The target is human lactoylglutathione lyase.

Target sequence: AEPQPPSGGLTDEAALSCCSDADPSTKDFLLQQTMLRVKDPKKSLDFYTRVLGMTLIQKCDFPIMKFSLYFLAYEDKNDIPKEKDEKIAWALSRKATLELTHNWGTEDDETQSYHNGNSDPRGFGHIGIAVPDVYSACKRFEELGVKFVKKPDDGKMKGLAFIQDPDGYWIEILNPNKMATLM

Starting minibinder: MPKTKEELKEEMREILEEQKELVKKKPYDVEKGKKIMEEFLEVLKQYNEKRYEKIAALFEFMKIMYASHNIPKKNFVNALVIISEGVIKEVEAD

Every structure and outcome here is a computed prediction, and none has been measured.

What does I71L do in the loop between the binder's third and fourth helices?

Prediction: The mutant scores level with the starting design, which remains the baseline. Leucine rests against the target's Met65 and Phe67 just as isoleucine does, so this hydrophobic patch seems to accept either branching pattern.

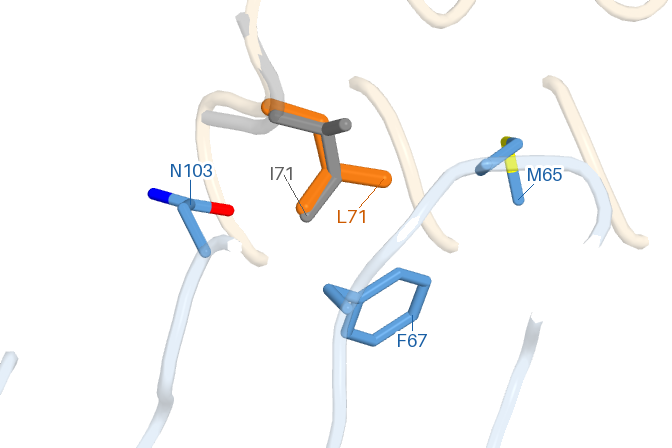
I71L beside target Met65, Phe67 and Asn103, with the old side chain in gray, the new one in orange and target residues in blue. Only one of the repeated predictions is pictured each time, with dashes for its possible hydrogen bonds; the text follows the consensus of the predictions, so the two can differ.

What about I71W+I83Y, which puts aromatic rings in the loop and helix 4?

Prediction: It ranks far lower than the baseline. Binder Ile71 normally sits against target Met65 and Phe67, and binder Ile83 against target Ile64, but the mutant cannot be placed reliably. One or both rings may be too bulky.

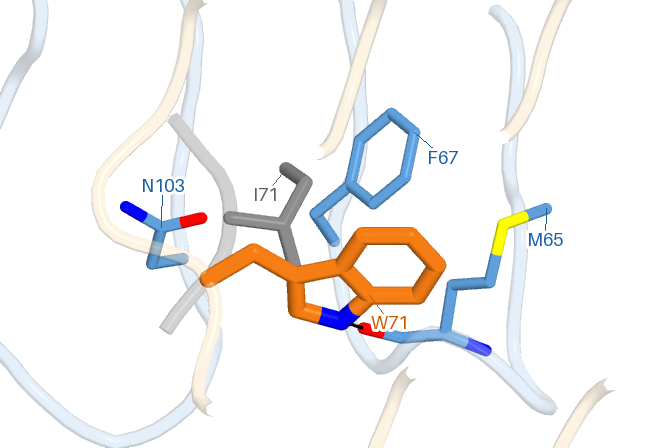
I71W with target Met65, Phe67 and Asn103.

How does I71W+A79L fare, pairing that tryptophan with a different helix 4 substitution?

Prediction: This pair scores far below the baseline. Leucine replaces a small alanine that touches target Ile64, and no dependable arrangement emerges. The shared tryptophan is a suspect in both mutants, though it is never tested alone.

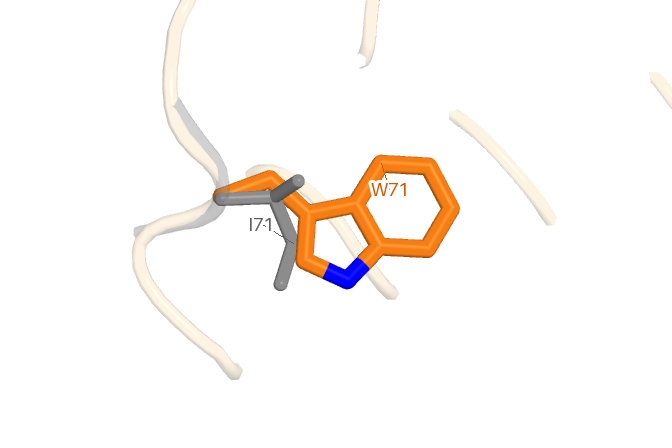
I71W, with the old binder superimposed on the new pose.

What happens with K54D+Y66L, both in helix 3?

Prediction: The mutant ranks slightly lower. In the baseline, binder Lys54 makes no lasting contact and binder Tyr66 only grazes target Met65. The mutant's placement is uncertain, and these sparse contacts do not explain the dip.

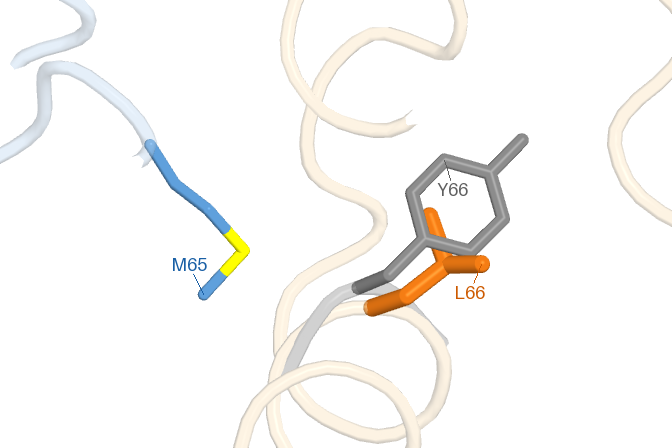
Y66L next to target Met65.

Where does F59Y+P72R land, adding a hydroxyl to helix 3 and a positive charge to the loop?

Prediction: It scores slightly above the starting design and becomes the baseline. Binder residue 59 has no steady partner in either form. Binder Pro72 leans on target Asn103, whereas the longer arginine brushes Asn103, Trp104, Gly105, Thr106 and Asp109, whose negative charge may attract it. Elsewhere, binder Ser68 gains a backbone hydrogen bond to target Arg37, and binder Met65 leaves target Phe62. Neither substitution can claim the gain alone.

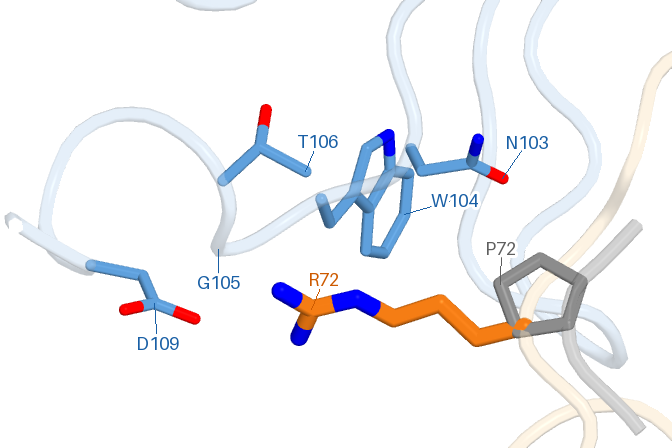
P72R alongside target Asn103, Trp104, Gly105, Thr106 and Asp109.

What do two negative charges, S68E+N75D, do on either side of the loop?

Prediction: The pair ranks lower than the baseline. It replaces the serine bonded to target Arg37 and the asparagine lying against target Met65 and Lys66, and leaves the binder's position in doubt. Nearby positive residues apparently do not guarantee a home for carboxylates, which are costly to pull out of water.

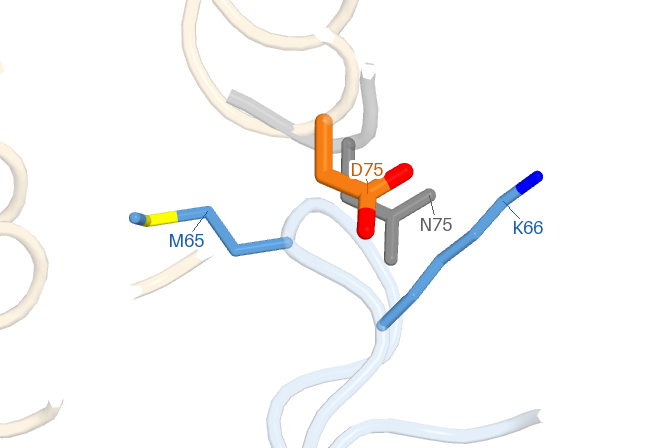
N75D with target Met65 and Lys66.

How does Y59F+I83V compare, restoring the phenylalanine and trimming a helix 4 side chain?

Prediction: It scores about the same, and the baseline stays. The shorter valine only skims target Ile64. The bond from binder Ser68 to target Arg37 goes, as does the contact between binder Asn75 and target Met65. Neither these interactions nor the tyrosine hydroxyl look essential.

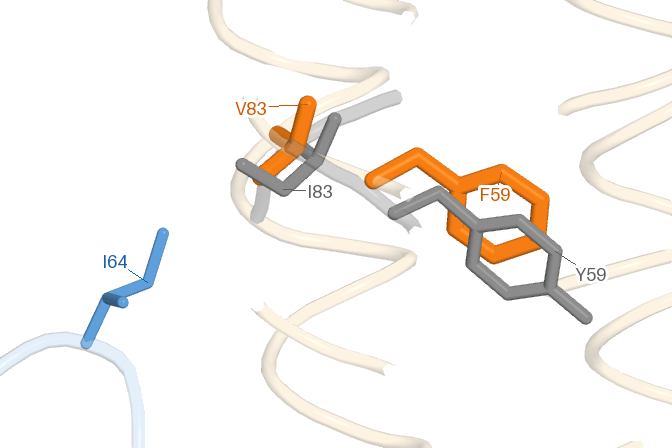
Y59F+I83V, with target Ile64.

What if R72P alone returns proline to the loop?

Prediction: The ranking hardly moves, so arginine stays. Proline settles back against target Asn103, and binder Ser68 and Asn75 lose the same contacts as in the previous mutant. Arginine's scattered light touches seem to add little by themselves.

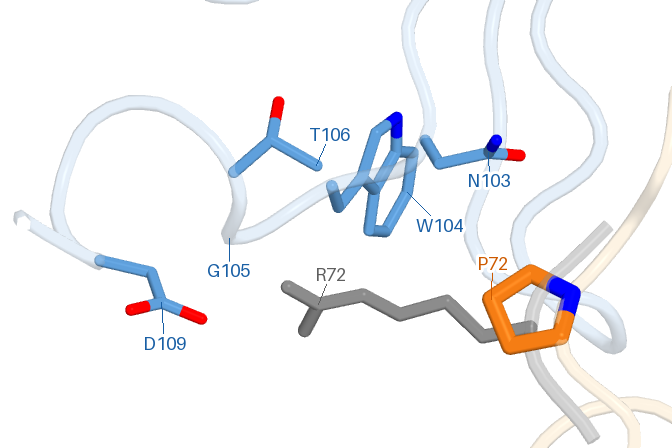
R72P beside target Asn103 to Thr106 and Asp109.

What comes of F61E+I71N, which makes two hydrophobic positions polar?

Prediction: This mutant scores below the baseline. In helix 3, Glu61 loses the phenylalanine's contact with target Phe62. Binder Asn71 leaves target Met65 and Phe67 to lie against Arg37 and hydrogen-bond with Asn103 and Tyr114. Binder His69 also shifts, from target Met35 and Thr101 to Phe67. The new hydrogen bonds probably cannot repay the lost hydrophobic burial.

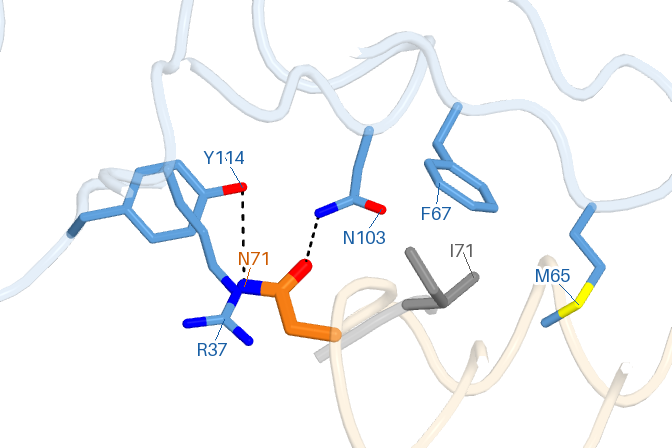
I71N among target Arg37, Met65, Phe67, Asn103 and Tyr114.

How does M65V, at the binder's own Met65 in helix 3, change things?

Prediction: It ranks lower. Valine still touches target Phe67, while binder Ser68 and Asn75 lose their links to target Arg37 and Met65, respectively. Those losses also occur in neutral mutants, so they are a poor explanation. Methionine's flexible reach may fit better, and beta-branched valine is generally less comfortable in a helix.

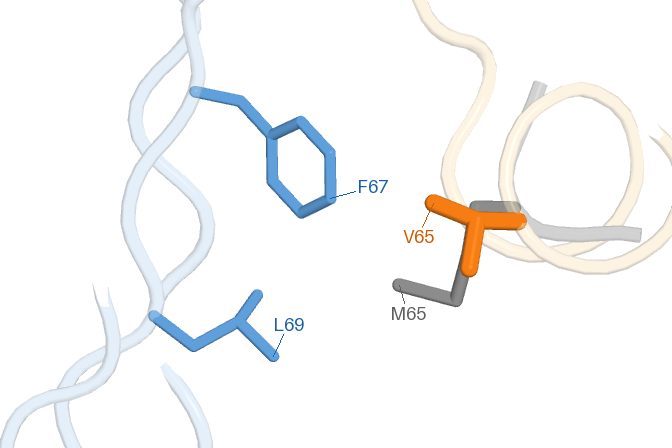
M65V with target Phe67 and Leu69.

What is the effect of H69R+N75D, placing opposite charges in helices 3 and 4?

Prediction: The result is slightly below the baseline. Like histidine, binder Arg69 lies against target Met35 and Thr101. It trades a hydrogen bond to target Glu99 for a salt bridge, adds a hydrogen bond to Thr101, and moves its backbone bond from Arg37 to Asn103. Binder Asp75 keeps target Lys66 but loses Met65. Either substitution could be responsible, and the added polar interactions bring no net benefit.

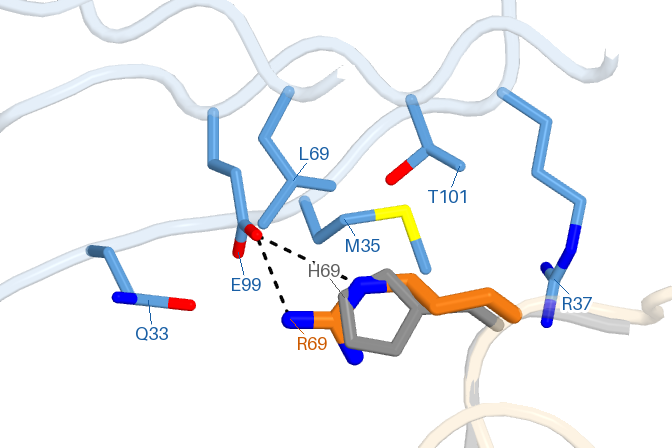
H69R among target Gln33, Met35, Arg37, Leu69, Glu99 and Thr101.

What about larger rings in helix 3 and the loop, with M62W+I71Y?

Prediction: The mutant ranks lower. Both positions keep their partners, with binder Trp62 adding target Phe62 and binder Tyr71 adding target Asn103. Despite new hydrogen bonds nearby, binder Phe61, His69 and Ala79 lose touch with target Phe62, Met35 and Ile64, respectively. The rings may gain their contacts by displacing their neighbors.

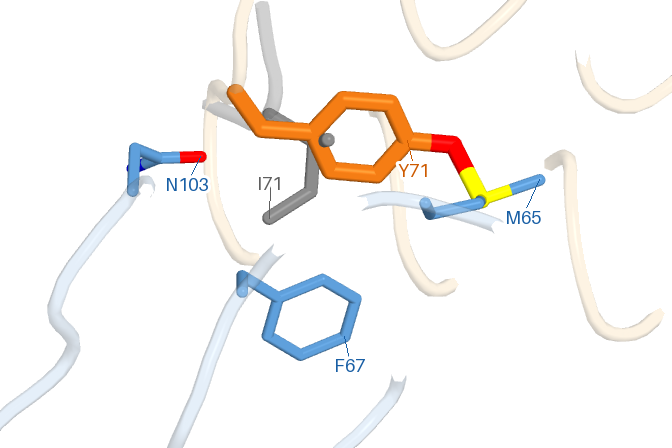
I71Y with target Met65, Phe67 and Asn103.

How does H69S+A79I do, shrinking one side chain and enlarging another?

Prediction: It scores far below the baseline, with no trustworthy model of the complex. Serine is probably too short to span target Met35, Thr101 and Glu99 as histidine does, and isoleucine may crowd target Ile64. The two effects cannot be separated.

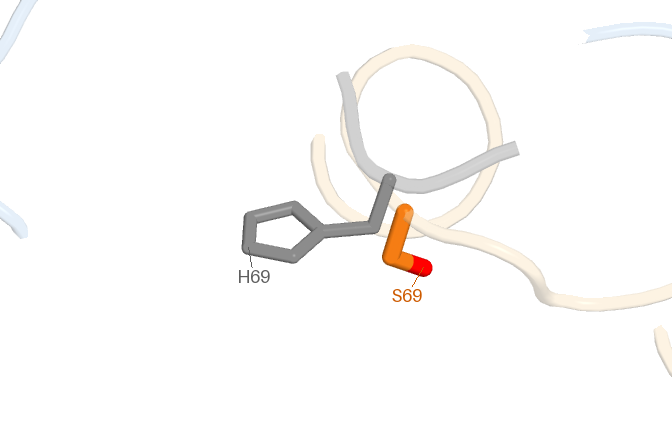
H69S, with the old binder overlaid on the new pose.

What does L16Y do in helix 1?

Prediction: It ranks alongside the baseline and is not kept. Neither leucine nor tyrosine makes sustained contact with the target, which likely explains the indifference, although binder Asn75 does slip off target Met65.

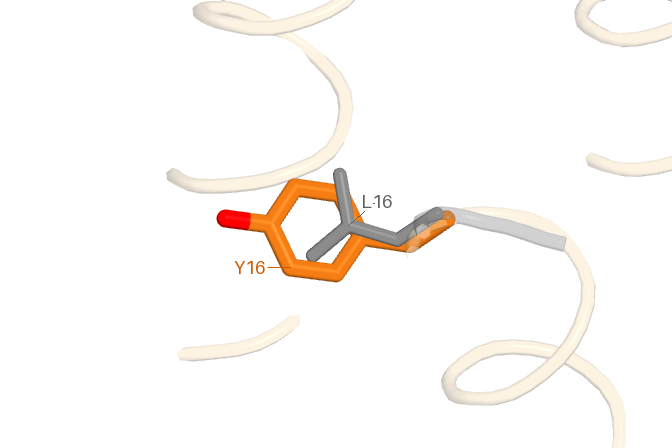
A close view of L16Y in the binder.

Where does S68E+I83V fall, with one substitution each in helices 3 and 4?

Prediction: It scores below the baseline. The docking is too uncertain to tell what becomes of the serine's bond to target Arg37 or the isoleucine's contact with target Ile64. Since I83V is tolerated alongside Y59F, glutamate is the likelier cause.

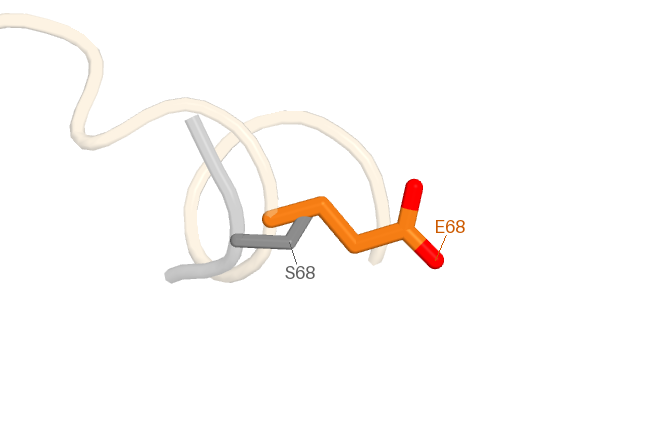
A close view of S68E in the binder.

What happens when N70G removes a side chain from the loop?

Prediction: The mutant ranks far higher and becomes the baseline. Glycine keeps the backbone hydrogen bond to target Asn103 but gives up asparagine's contact with target Arg37, and binder Ser68 loses its bond to that arginine too. The contacts alone do not explain such a gain. Glycine can adopt backbone angles that strain other residues, so it may relax the turn out of helix 3, or it may relieve crowding near the arginine.

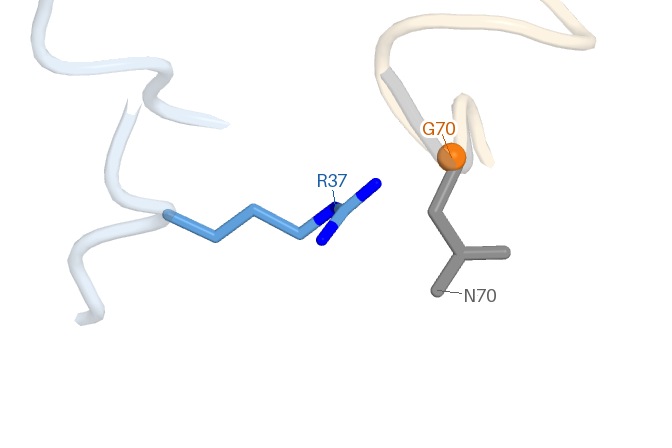
N70G next to target Arg37.

How does R72P+I83V behave with that glycine in place?

Prediction: It scores on a par with the baseline, which stands. Binder Arg72 forms a salt bridge with target Asp109 in this baseline, and proline exchanges it for contact with target Asn103. Binder Val83 still reaches target Ile64, while binder Ala79 takes over from Asn75 against target Met65. The salt bridge appears dispensable.

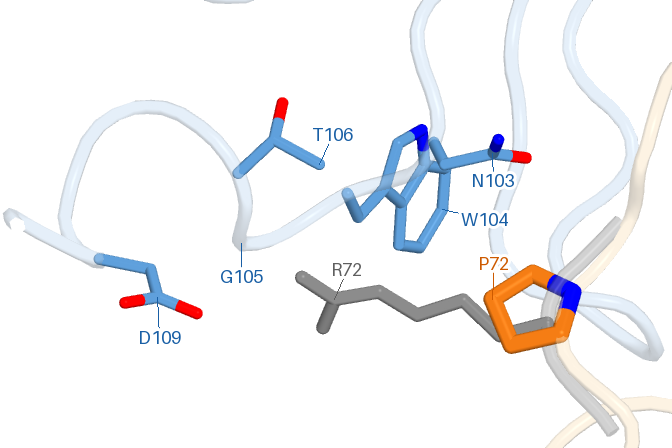
R72P with target Asn103, Trp104, Gly105, Thr106 and Asp109.

What does H69D+G70T do where helix 3 meets the loop?

Prediction: It ranks far lower, and the binder finds no reliable position. Aspartate puts a negative charge where histidine hydrogen-bonds to target Glu99, inviting repulsion. Threonine may restrict the backbone that bonds to target Asn103. Either or both could account for the drop.

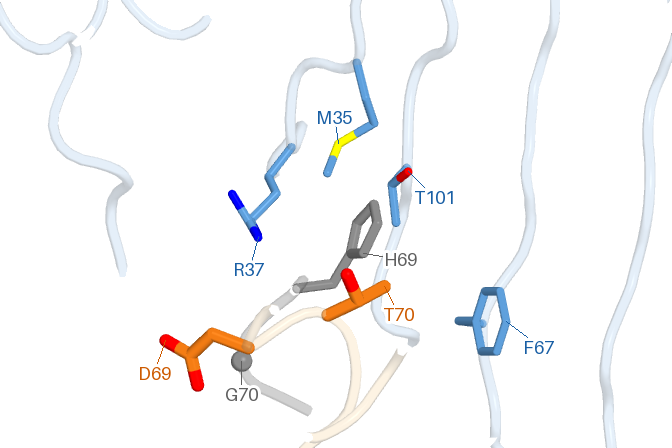
H69D+G70T with target Met35, Arg37, Phe67 and Thr101, the old binder superimposed on the new pose.

What comes of A79G+I83V, shortening two side chains a turn apart in helix 4?

Prediction: The pair scores slightly above the baseline and is carried forward. Both original residues touch target Ile64. Valine keeps that contact, glycine barely reaches, and binder Met62 now meets the same isoleucine. Smaller side chains may let it nestle between the helices, but glycine's own contribution is not isolated.

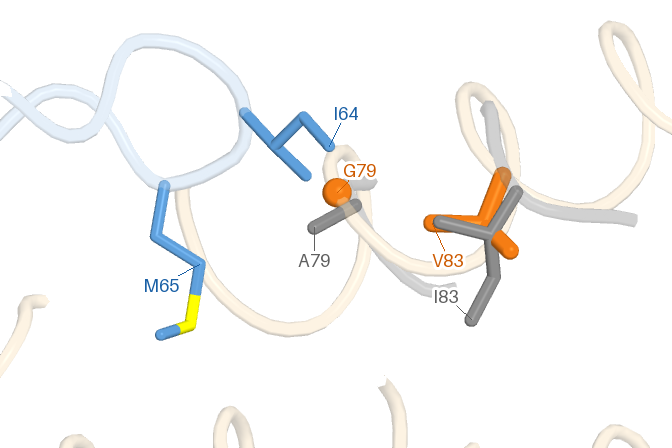
A79G+I83V beside target Ile64 and Met65.

The best design overall is F59Y+N70G+P72R+A79G+I83V, which ranks far higher than the start and has an interface predicted with moderate confidence.

Its sequence: MPKTKEELKEEMREILEEQKELVKKKPYDVEKGKKIMEEFLEVLKQYNEKRYEKIAALYEFMKIMYASHGIRKKNFVNGLVIVSEGVIKEVEAD

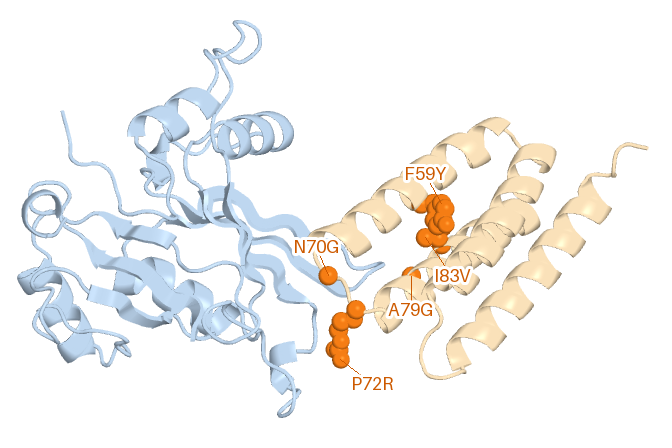
The whole complex, with the target in pale blue, the binder in pale orange and side chains that differ from the start as orange spheres.

The predictions favor a binder that covers the target's hydrophobic Phe62, Ile64, Met65 and Phe67 with closely fitting nonpolar side chains. Binder Phe61 meets target Phe62, binder Met62 spans target Ile64 and Met65, and binder Met65 reaches target Phe67, where it outranks valine. Binder position 71 takes isoleucine or leucine against target Met65 and Phe67, with binder Asn75 and Phe76 also covering that methionine. Facing target Ile64, the favored binder residues are glycine or alanine at 79 and valine or isoleucine at 83.

At the polar edge, the models prefer binder His69, which lies against target Met35 and Thr101 and hydrogen-bonds to Glu99 and, through a backbone bond, Arg37. Next to it they favor glycine at binder position 70, bonded to target Asn103 and the source of the clearest predicted gain. Binder position 72 accepts arginine or proline about equally.

The substitutions to avoid are mostly seen in pairs, so individual blame is tentative. On the binder, the predictions disfavor large rings at 62, 71 and 83, bulk at 79, polar residues at 61 and 71, glutamate at 68, and serine or aspartate at 69. Against this target, they reward a snug hydrophobic fit and a glycine in the loop more than extra bulk or extra hydrogen bonds.